A tryptophan on a short helix is the landmark of this site, which also takes in several strands and loops. Our target is a beta/gamma crystallin 'Greek key' domain-containing protein from Pseudomonadota, and our binder is a nanobody. Every structure and binding effect here is computed rather than measured, and may be mistaken.

Here is the target: MKACYTAAALTAALLFFPASAQATCRIFQHRDYGGSGYTLHNFERMKMVRGESLGCTTNGHGGGCESTIYNPSWNDHVSSFRVKNGCTLTLWQHVNQGGARFRSNRSYRYVGDRWNDQASEALCTC

Here is the starting nanobody: QVQLQESGGGLVQAGGSLRLSCAASGSTSNINLMGWYRQAPGKQREFVAISTKTRTGYAGSVKGRFTISRDNAKNTVYLQMNSLEPEDTAVYYCNVLKPMDQYWGQGTQVTVSA

Predicted starting complex, target first:
């Protein structure tokens, strides 16, 4: 695991930094980031079938949180996605990590003809 | 479109309690899931709690201390936060899901002093 941060901030330096951009993945219904969009945060999973959405569970690593959202409306509707600030989006053709896998740390204006409207599960890891 | 208005944030001493509210207005039909996230300074936004029509769920760090509830007639979700600790200090964001769309509030600040 690459722990990039040390808690060494000692004093309030008068440095005006812009607010940190969120590390997220966002899936989109249409090409070119169009149509409905859904943002997944770190360790958020969407299973695109009927089910009871679960709250965060302890992932065993100091209070990190992994959650599963069930959303059948998104099944077979992902055409593009953005990833921001070091995240990786993983898509699966079938739920429960089944079928082909598409994994990327870069944004895609179009997931390609093979993958267009084929995803049934998504996971964002940052 | 759905508009979300959070309220109830503020300053409280460790061990204290706060109750957050988030009222949804606008096109509020078919709201499926309502929930809360938070973002502490210098950290990423993290999940806190969700409420579906039939279940609730919590982040491990708040389970047993925080309680989510909904008033469906008012399209309002609440977060009762008890036994607050300094590490609960964050901006708390309301989150609402309709089938294809996700909506966020602007956030309410919670500050827990030692």

Numbering runs sequentially along each chain, with no antibody scheme. At the outset, the nanobody's CDR3 lies across the target's strands and reaches that tryptophan, W74. CDR2 faces the target loop from E52 to C56, while the framework meets target residues including A23, H41 and E44. Each candidate is made from the best design so far, the parent sequence, and compared with it.

## Candidate 1: T54G, P99D, M100G

We begin with T54G in CDR2 and P99D and M100G in CDR3, a combination the calculation disfavors. In the parent, T54 hydrogen-bonds to target E52, the P99 backbone bonds to target N71, and M100 nestles among target Q29, S36, S73, W74 and H77. The candidate cannot be placed reliably. Losing the methionine could leave a hollow, but we cannot single out one mutation.

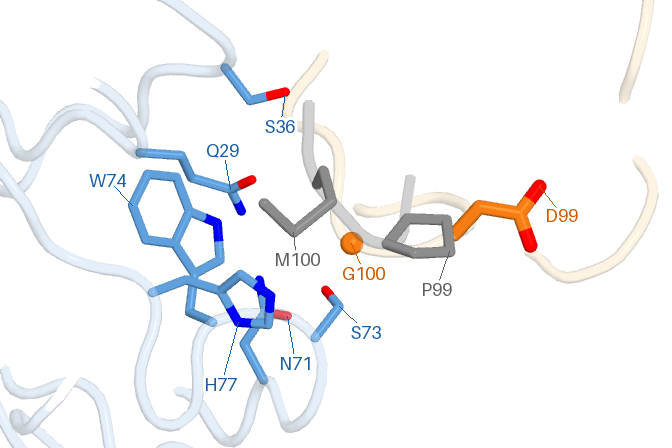
M100G and P99D near target Q29, N71 and W74, with old side chains gray, new ones orange and target residues blue. The close-ups each come from a single predicted structure, whose polar contacts are dashed; the text counts only contacts that most of the models share.

## Candidate 2: A59V

A59V, in CDR2, is predicted to be harmless, with no real gain. Alanine grazes target C56 and C65, while valine grazes only C56, and framework Q39 loses its hydrogen bond to target Q22. This position looks peripheral, and we keep alanine.

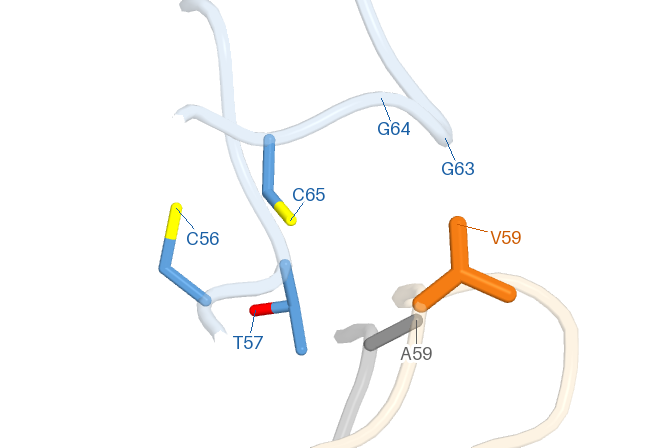
A59V beside target C56 and C65.

## Candidate 3: I50V, A59P, L97Y

The calculation disfavors I50V and A59P in CDR2 together with L97Y in CDR3. The parent's I50 rests against target S53, and its L97 against target Y38. No dependable new arrangement emerges, so the shorter valine, the rigid proline and the bulky tyrosine all remain suspects.

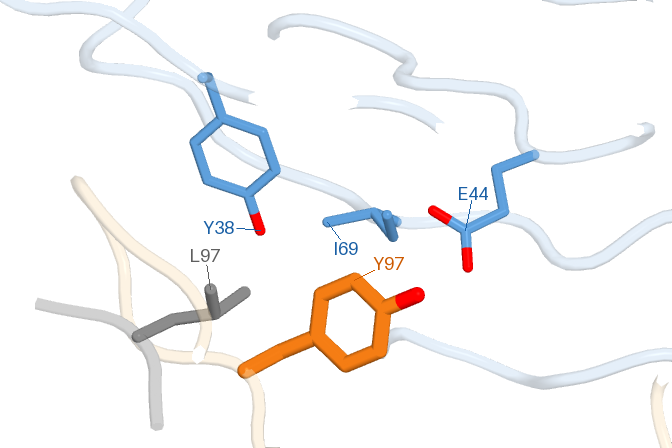
L97Y with target Y38, E44 and I69.

## Candidate 4: R55K

R55K, in CDR2, is predicted to be harmful. Arginine lies against target E52, and the lysine version has no trustworthy placement. Both are positively charged and should suit a glutamate, so the contacts do not explain this result.

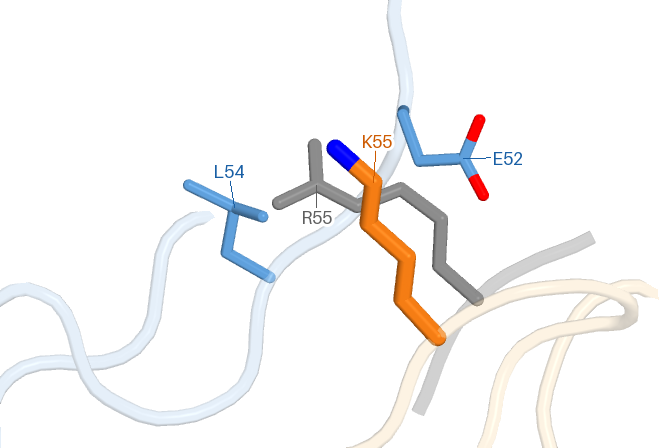
R55K beside target E52 and L54.

## Candidate 5: I50E

Next comes I50E, which is disfavored by the calculation. Isoleucine leans on target S53; with glutamate, the binding geometry becomes uncertain. A negative charge may be costly to bury against a loop that already carries the target's acidic E52.

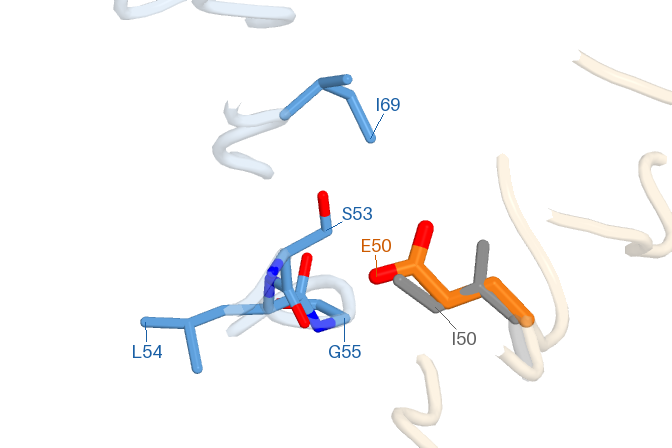
I50E laid onto the parent's pose, near target S53, L54, G55 and I69.

## Candidate 6: T54R, Y58H, D101I

Together, T54R and Y58H in CDR2 and D101I in CDR3 are predicted to be harmful. In the parent, T54 hydrogen-bonds to target E52, Y58 brushes target G55 and C56, and D101 hydrogen-bonds to target S36. An isoleucine side chain cannot make that last bond, though without a reliable model this is only one possible cause.

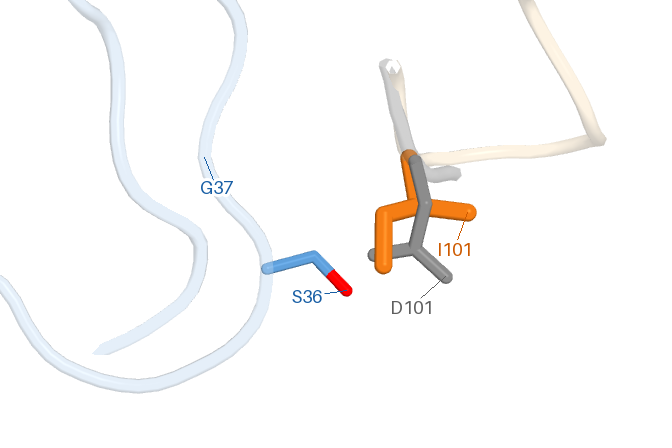
D101I overlaid on the parent's pose, beside target S36 and G37.

## Candidate 7: R55I, G57E, D101N

The calculation disfavors the set R55I, G57E and D101N. The parent's R55 meets target E52, G57 skims target G55, and D101 bonds to target S36; their replacements cannot be located with confidence. CDR2 becomes more negative near a target glutamate, which might contribute.

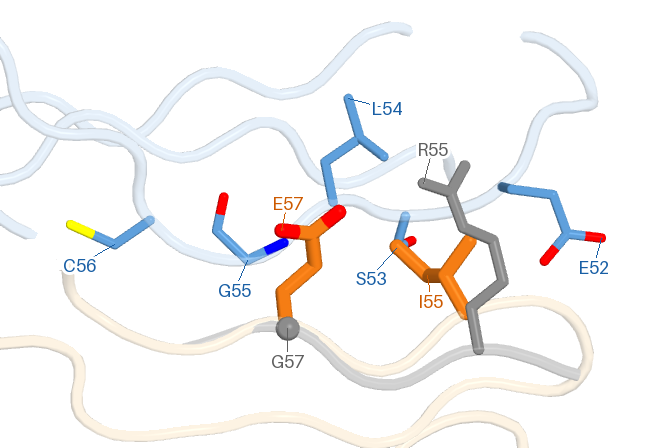
R55I and G57E laid onto the parent's pose, along target E52 to C56.

## Candidate 8: M100S

M100S alone is predicted to be harmful. Methionine fits among target Q29, S36, S73, W74 and H77, whereas the serine version finds no convincing fit. With the position isolated, we can infer that this pocket prefers a long, flexible, largely nonpolar side chain to a small polar one.

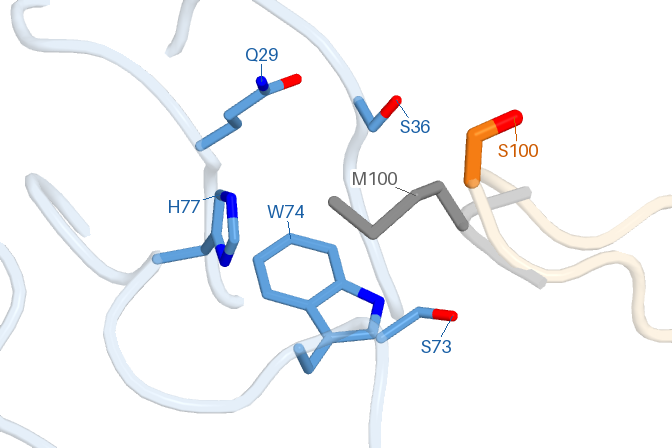
M100S overlaid on the parent's pose, among target Q29, S36, S73, W74 and H77.

## Candidate 9: G57N, Y58W, D101S

G57N, Y58W and D101S are disfavored as a group. The parent's G57 and Y58 lightly touch the target loop around G55, and D101 bonds to target S36. The new complex is too uncertain to read, so either added bulk at the loop or the loss of aspartate could matter. Our parent sequence is still the starting one.

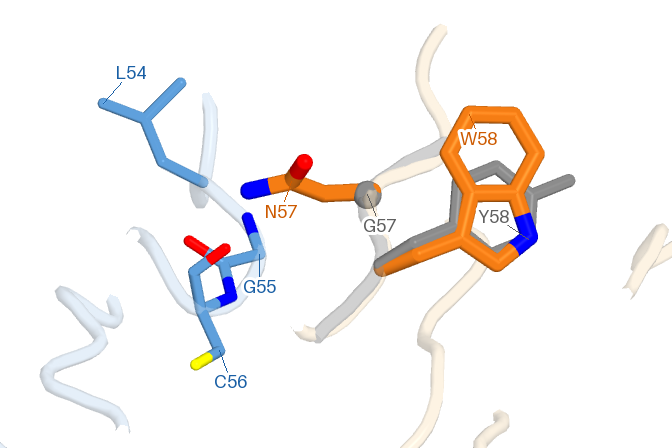
G57N and Y58W laid onto the parent's pose, near target L54, G55 and C56.

## Candidate 10: T56S

T56S, in CDR2, is favored by the calculation. Threonine has no consistent target contact, while serine just reaches target L54. Removing a methyl group may let the loops settle together, although so light a contact explains little. The parent sequence now carries S56.

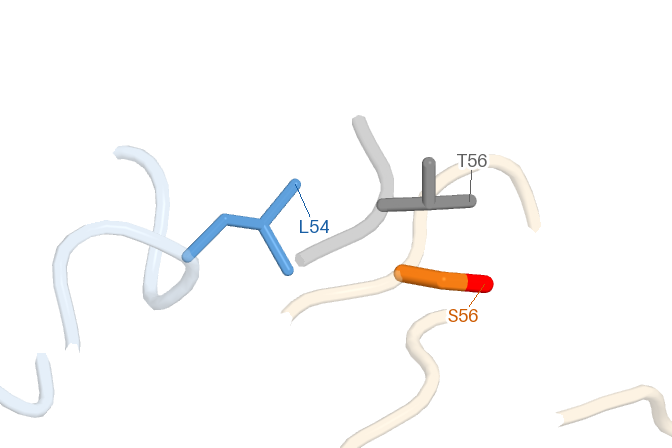
T56S beside target L54.

## Candidate 11: G57L

Next door, G57L is predicted to be harmful. Glycine grazes target L54, and the leucine version cannot be positioned reliably. There may be little room for a side chain here, or CDR2 may need glycine's backbone freedom. We keep glycine.

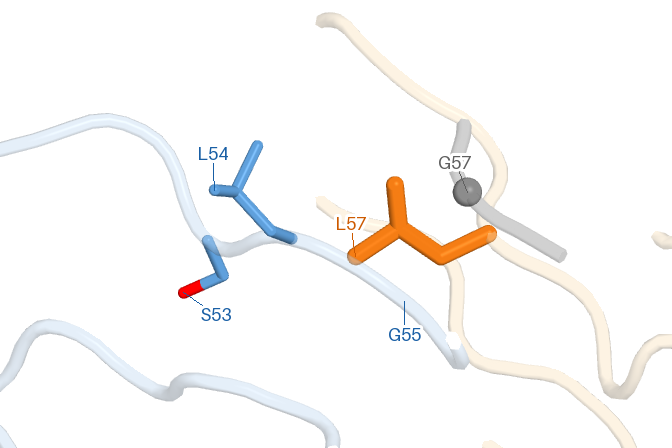
G57L with target S53, L54 and G55.

## Candidate 12: I50N

I50N is predicted to be helpful. In the current parent, isoleucine only brushes target S53, L54 and I69. Asparagine hydrogen-bonds to the backbone of target S53 and G55 and rests against L54. Nearby, binder T52 gains contact with target L54, and binder R55 forms a salt bridge with target E52.

Compare this with glutamate at the same position. A neutral amide can both donate and accept hydrogen bonds, which probably makes it the better partner for exposed backbone. N50 joins the parent sequence.

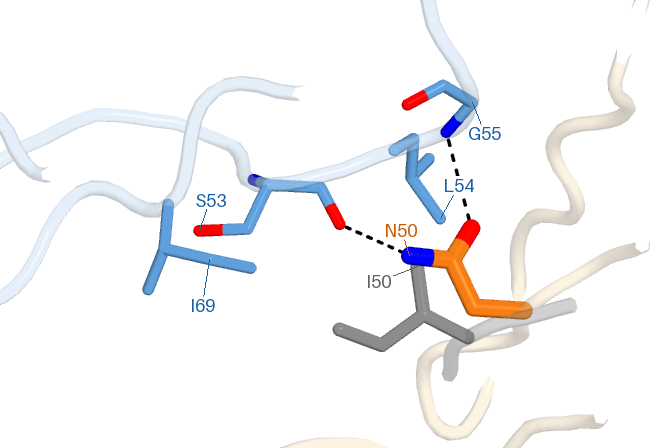
I50N with target S53, L54, G55 and I69.

## Candidate 13: Y58N

The calculation is indifferent to Y58N. Asparagine makes the same glancing contacts with target G55 and C56 as tyrosine, suggesting that the ring adds little. The mutation is not carried forward here.

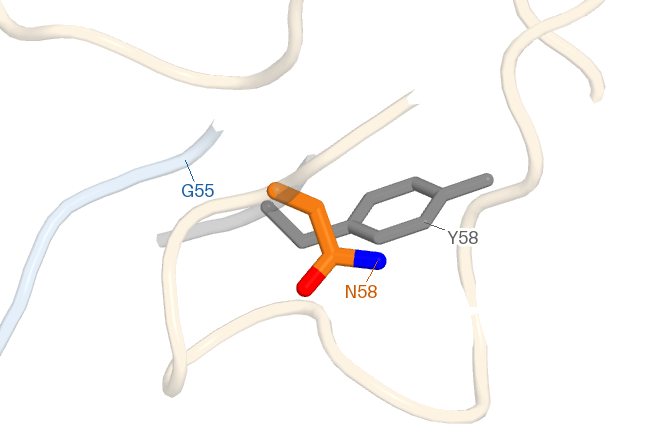
Y58N beside target G55.

## Candidate 14: S56P, G57S, M100G

The combination of S56P, G57S and M100G is strongly disfavored. The parent's S56 and G57 skim the target loop around L54, and M100 sits against target Q29, S36, S73 and W74. No credible complex emerges. Restricting the CDR2 backbone while emptying the methionine pocket may disturb separate parts of the interface at once.

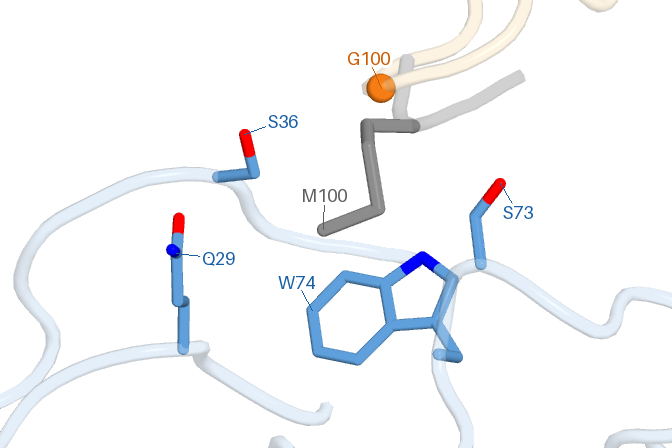
M100G overlaid on the parent's pose, among target Q29, S36, S73 and W74.

## Candidate 15: Q102V

Q102V, in CDR3, is predicted to be very harmful. Glutamine lies along target Y38 and T39 and hydrogen-bonds to the T39 backbone; with valine, the nanobody has no dependable placement. Valine is short, branched and without an amide, so it probably loses both the reach and the bond to this strand.

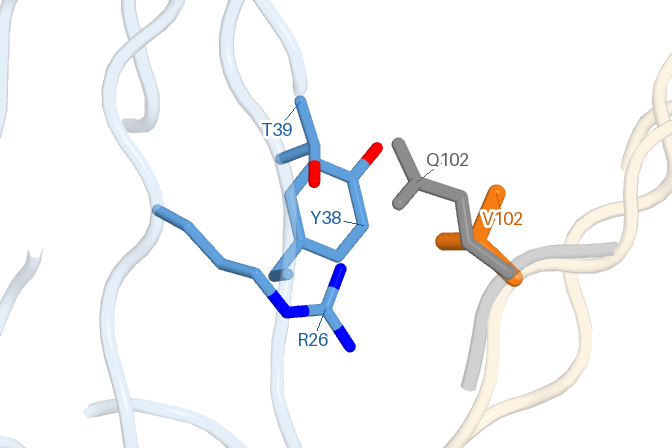
Q102V laid onto the parent's pose, near target R26, Y38 and T39.

## Candidate 16: R55K

We return to R55K, and in this parent it is predicted to be harmless. Lysine, like arginine, contacts target E52 and L54 and forms the salt bridge with E52. The same mutation was disfavored before S56 and N50 arrived, so perhaps a better-anchored CDR2 tolerates it. With no gain, arginine stays.

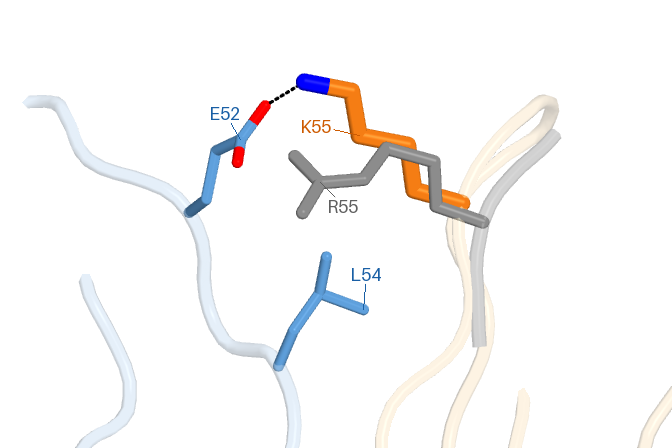
R55K with target E52 and L54.

## Candidate 17: L97T

The calculation favors L97T. Leucine and threonine both sit against target Y38, so the contacts offer no clear explanation. A smaller, partly polar side chain may suit the neighborhood of that tyrosine. T97 enters the parent sequence.

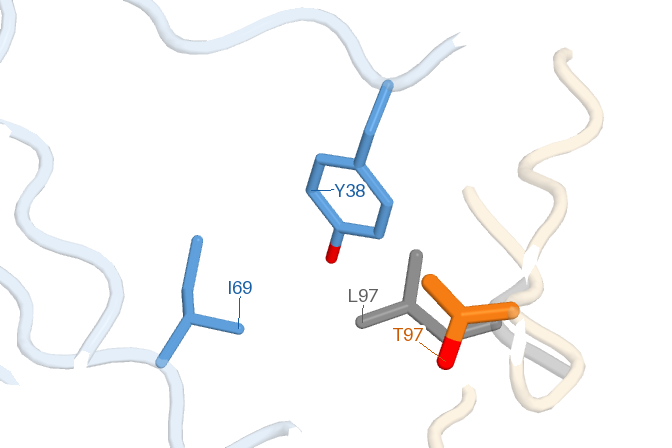
L97T beside target Y38 and I69.

## Candidate 18: S56N, Y58A, T97S

Taken together, S56N, Y58A and T97S are predicted to be harmful. N56 still grazes target L54, A58 keeps only a light touch on target C56, and S97 has much less contact with target Y38 than threonine does.

Binder T52 and T54 gain hydrogen bonds to target E52, and T52 meets target S53. However, N50 loses its bond to the backbone of target S53, and the M100 backbone loses one to target W74. The losses apparently outweigh the gains, and the parent stands.

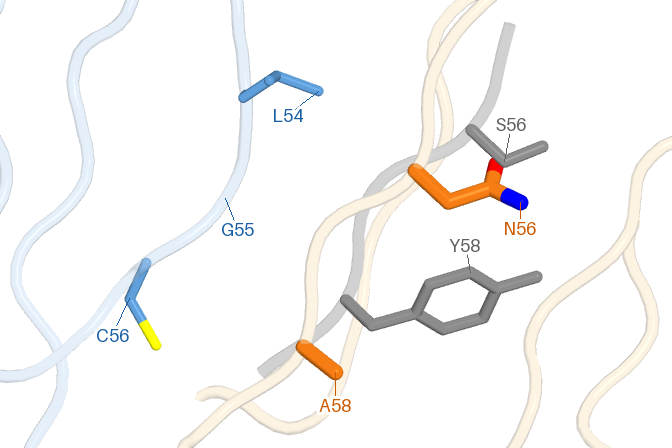
Y58A and S56N near target L54, G55 and C56.

## Candidate 19: R55K, Y58N, P99G

Taken together, R55K, Y58N and P99G are predicted to be helpful. K55 lies against target E52 and L54, without arginine's salt bridge. N58 replaces tyrosine's glancing contacts with a backbone-to-backbone hydrogen bond to target C56, and G99 keeps proline's backbone bond to target N71. Binder T52 also gains a hydrogen bond to target E52, as T97 does to target Y38.

Neither R55K nor Y58N helps alone in earlier parents, and P99G is never isolated. Glycine's flexibility may let the interface adjust, but the credit belongs to the combination, and all three are kept.

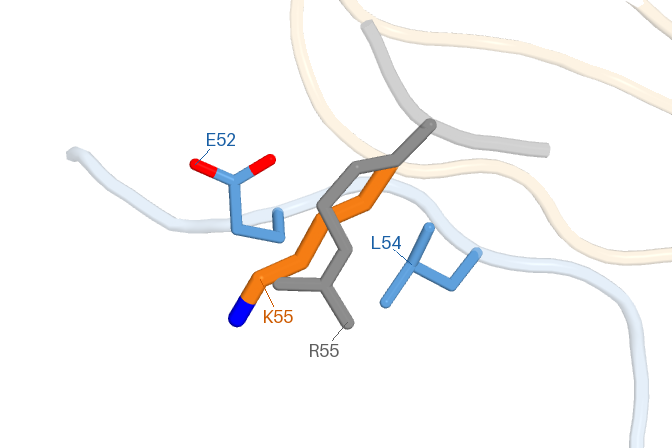
R55K near target E52 and L54.

## The resulting design

That candidate is our best overall, and the calculation favors it over the start by a wide margin. It carries I50N, R55K, T56S, Y58N, L97T and P99G, and its interface is predicted with confidence.

Here is its sequence: QVQLQESGGGLVQAGGSLRLSCAASGSTSNINLMGWYRQAPGKQREFVANSTKTKSGNAGSVKGRFTISRDNAKNTVYLQMNSLEPEDTAVYYCNVTKGMDQYWGQGTQVTVSA

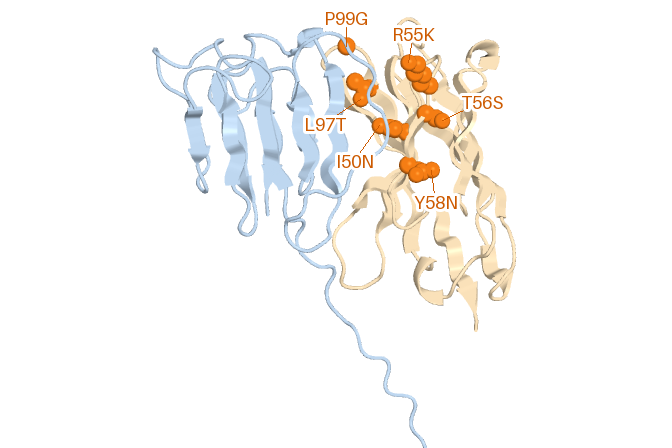
The whole final complex, with the target pale blue, the binder pale orange and side chains that differ from the start as orange spheres.

So what does this target want? In CDR3, the predictions favor a long, largely nonpolar methionine at 100 beside target W74, a glutamine at 102 that reaches the backbone of target T39, and a compact threonine at 97 against target Y38. Binder D101 bonds to target S36, though it is never tested alone, and position 99 bonds through its backbone. Framework Y37, Q44, R45, F47 and W104 also carry the modelled interface, but are never varied.

In CDR2, the predictions favor a neutral amide at 50 to pair with the target loop's backbone, a small serine at 56 and glycine at 57. Position 55 accepts either arginine or lysine once N50 and S56 are present, and 58 needs no ring. They argue against negative charge at 50, bulk at 57, shrinking 100 and, most strongly among the single mutations, trading the amide at 102 for a short, branched hydrophobic side chain.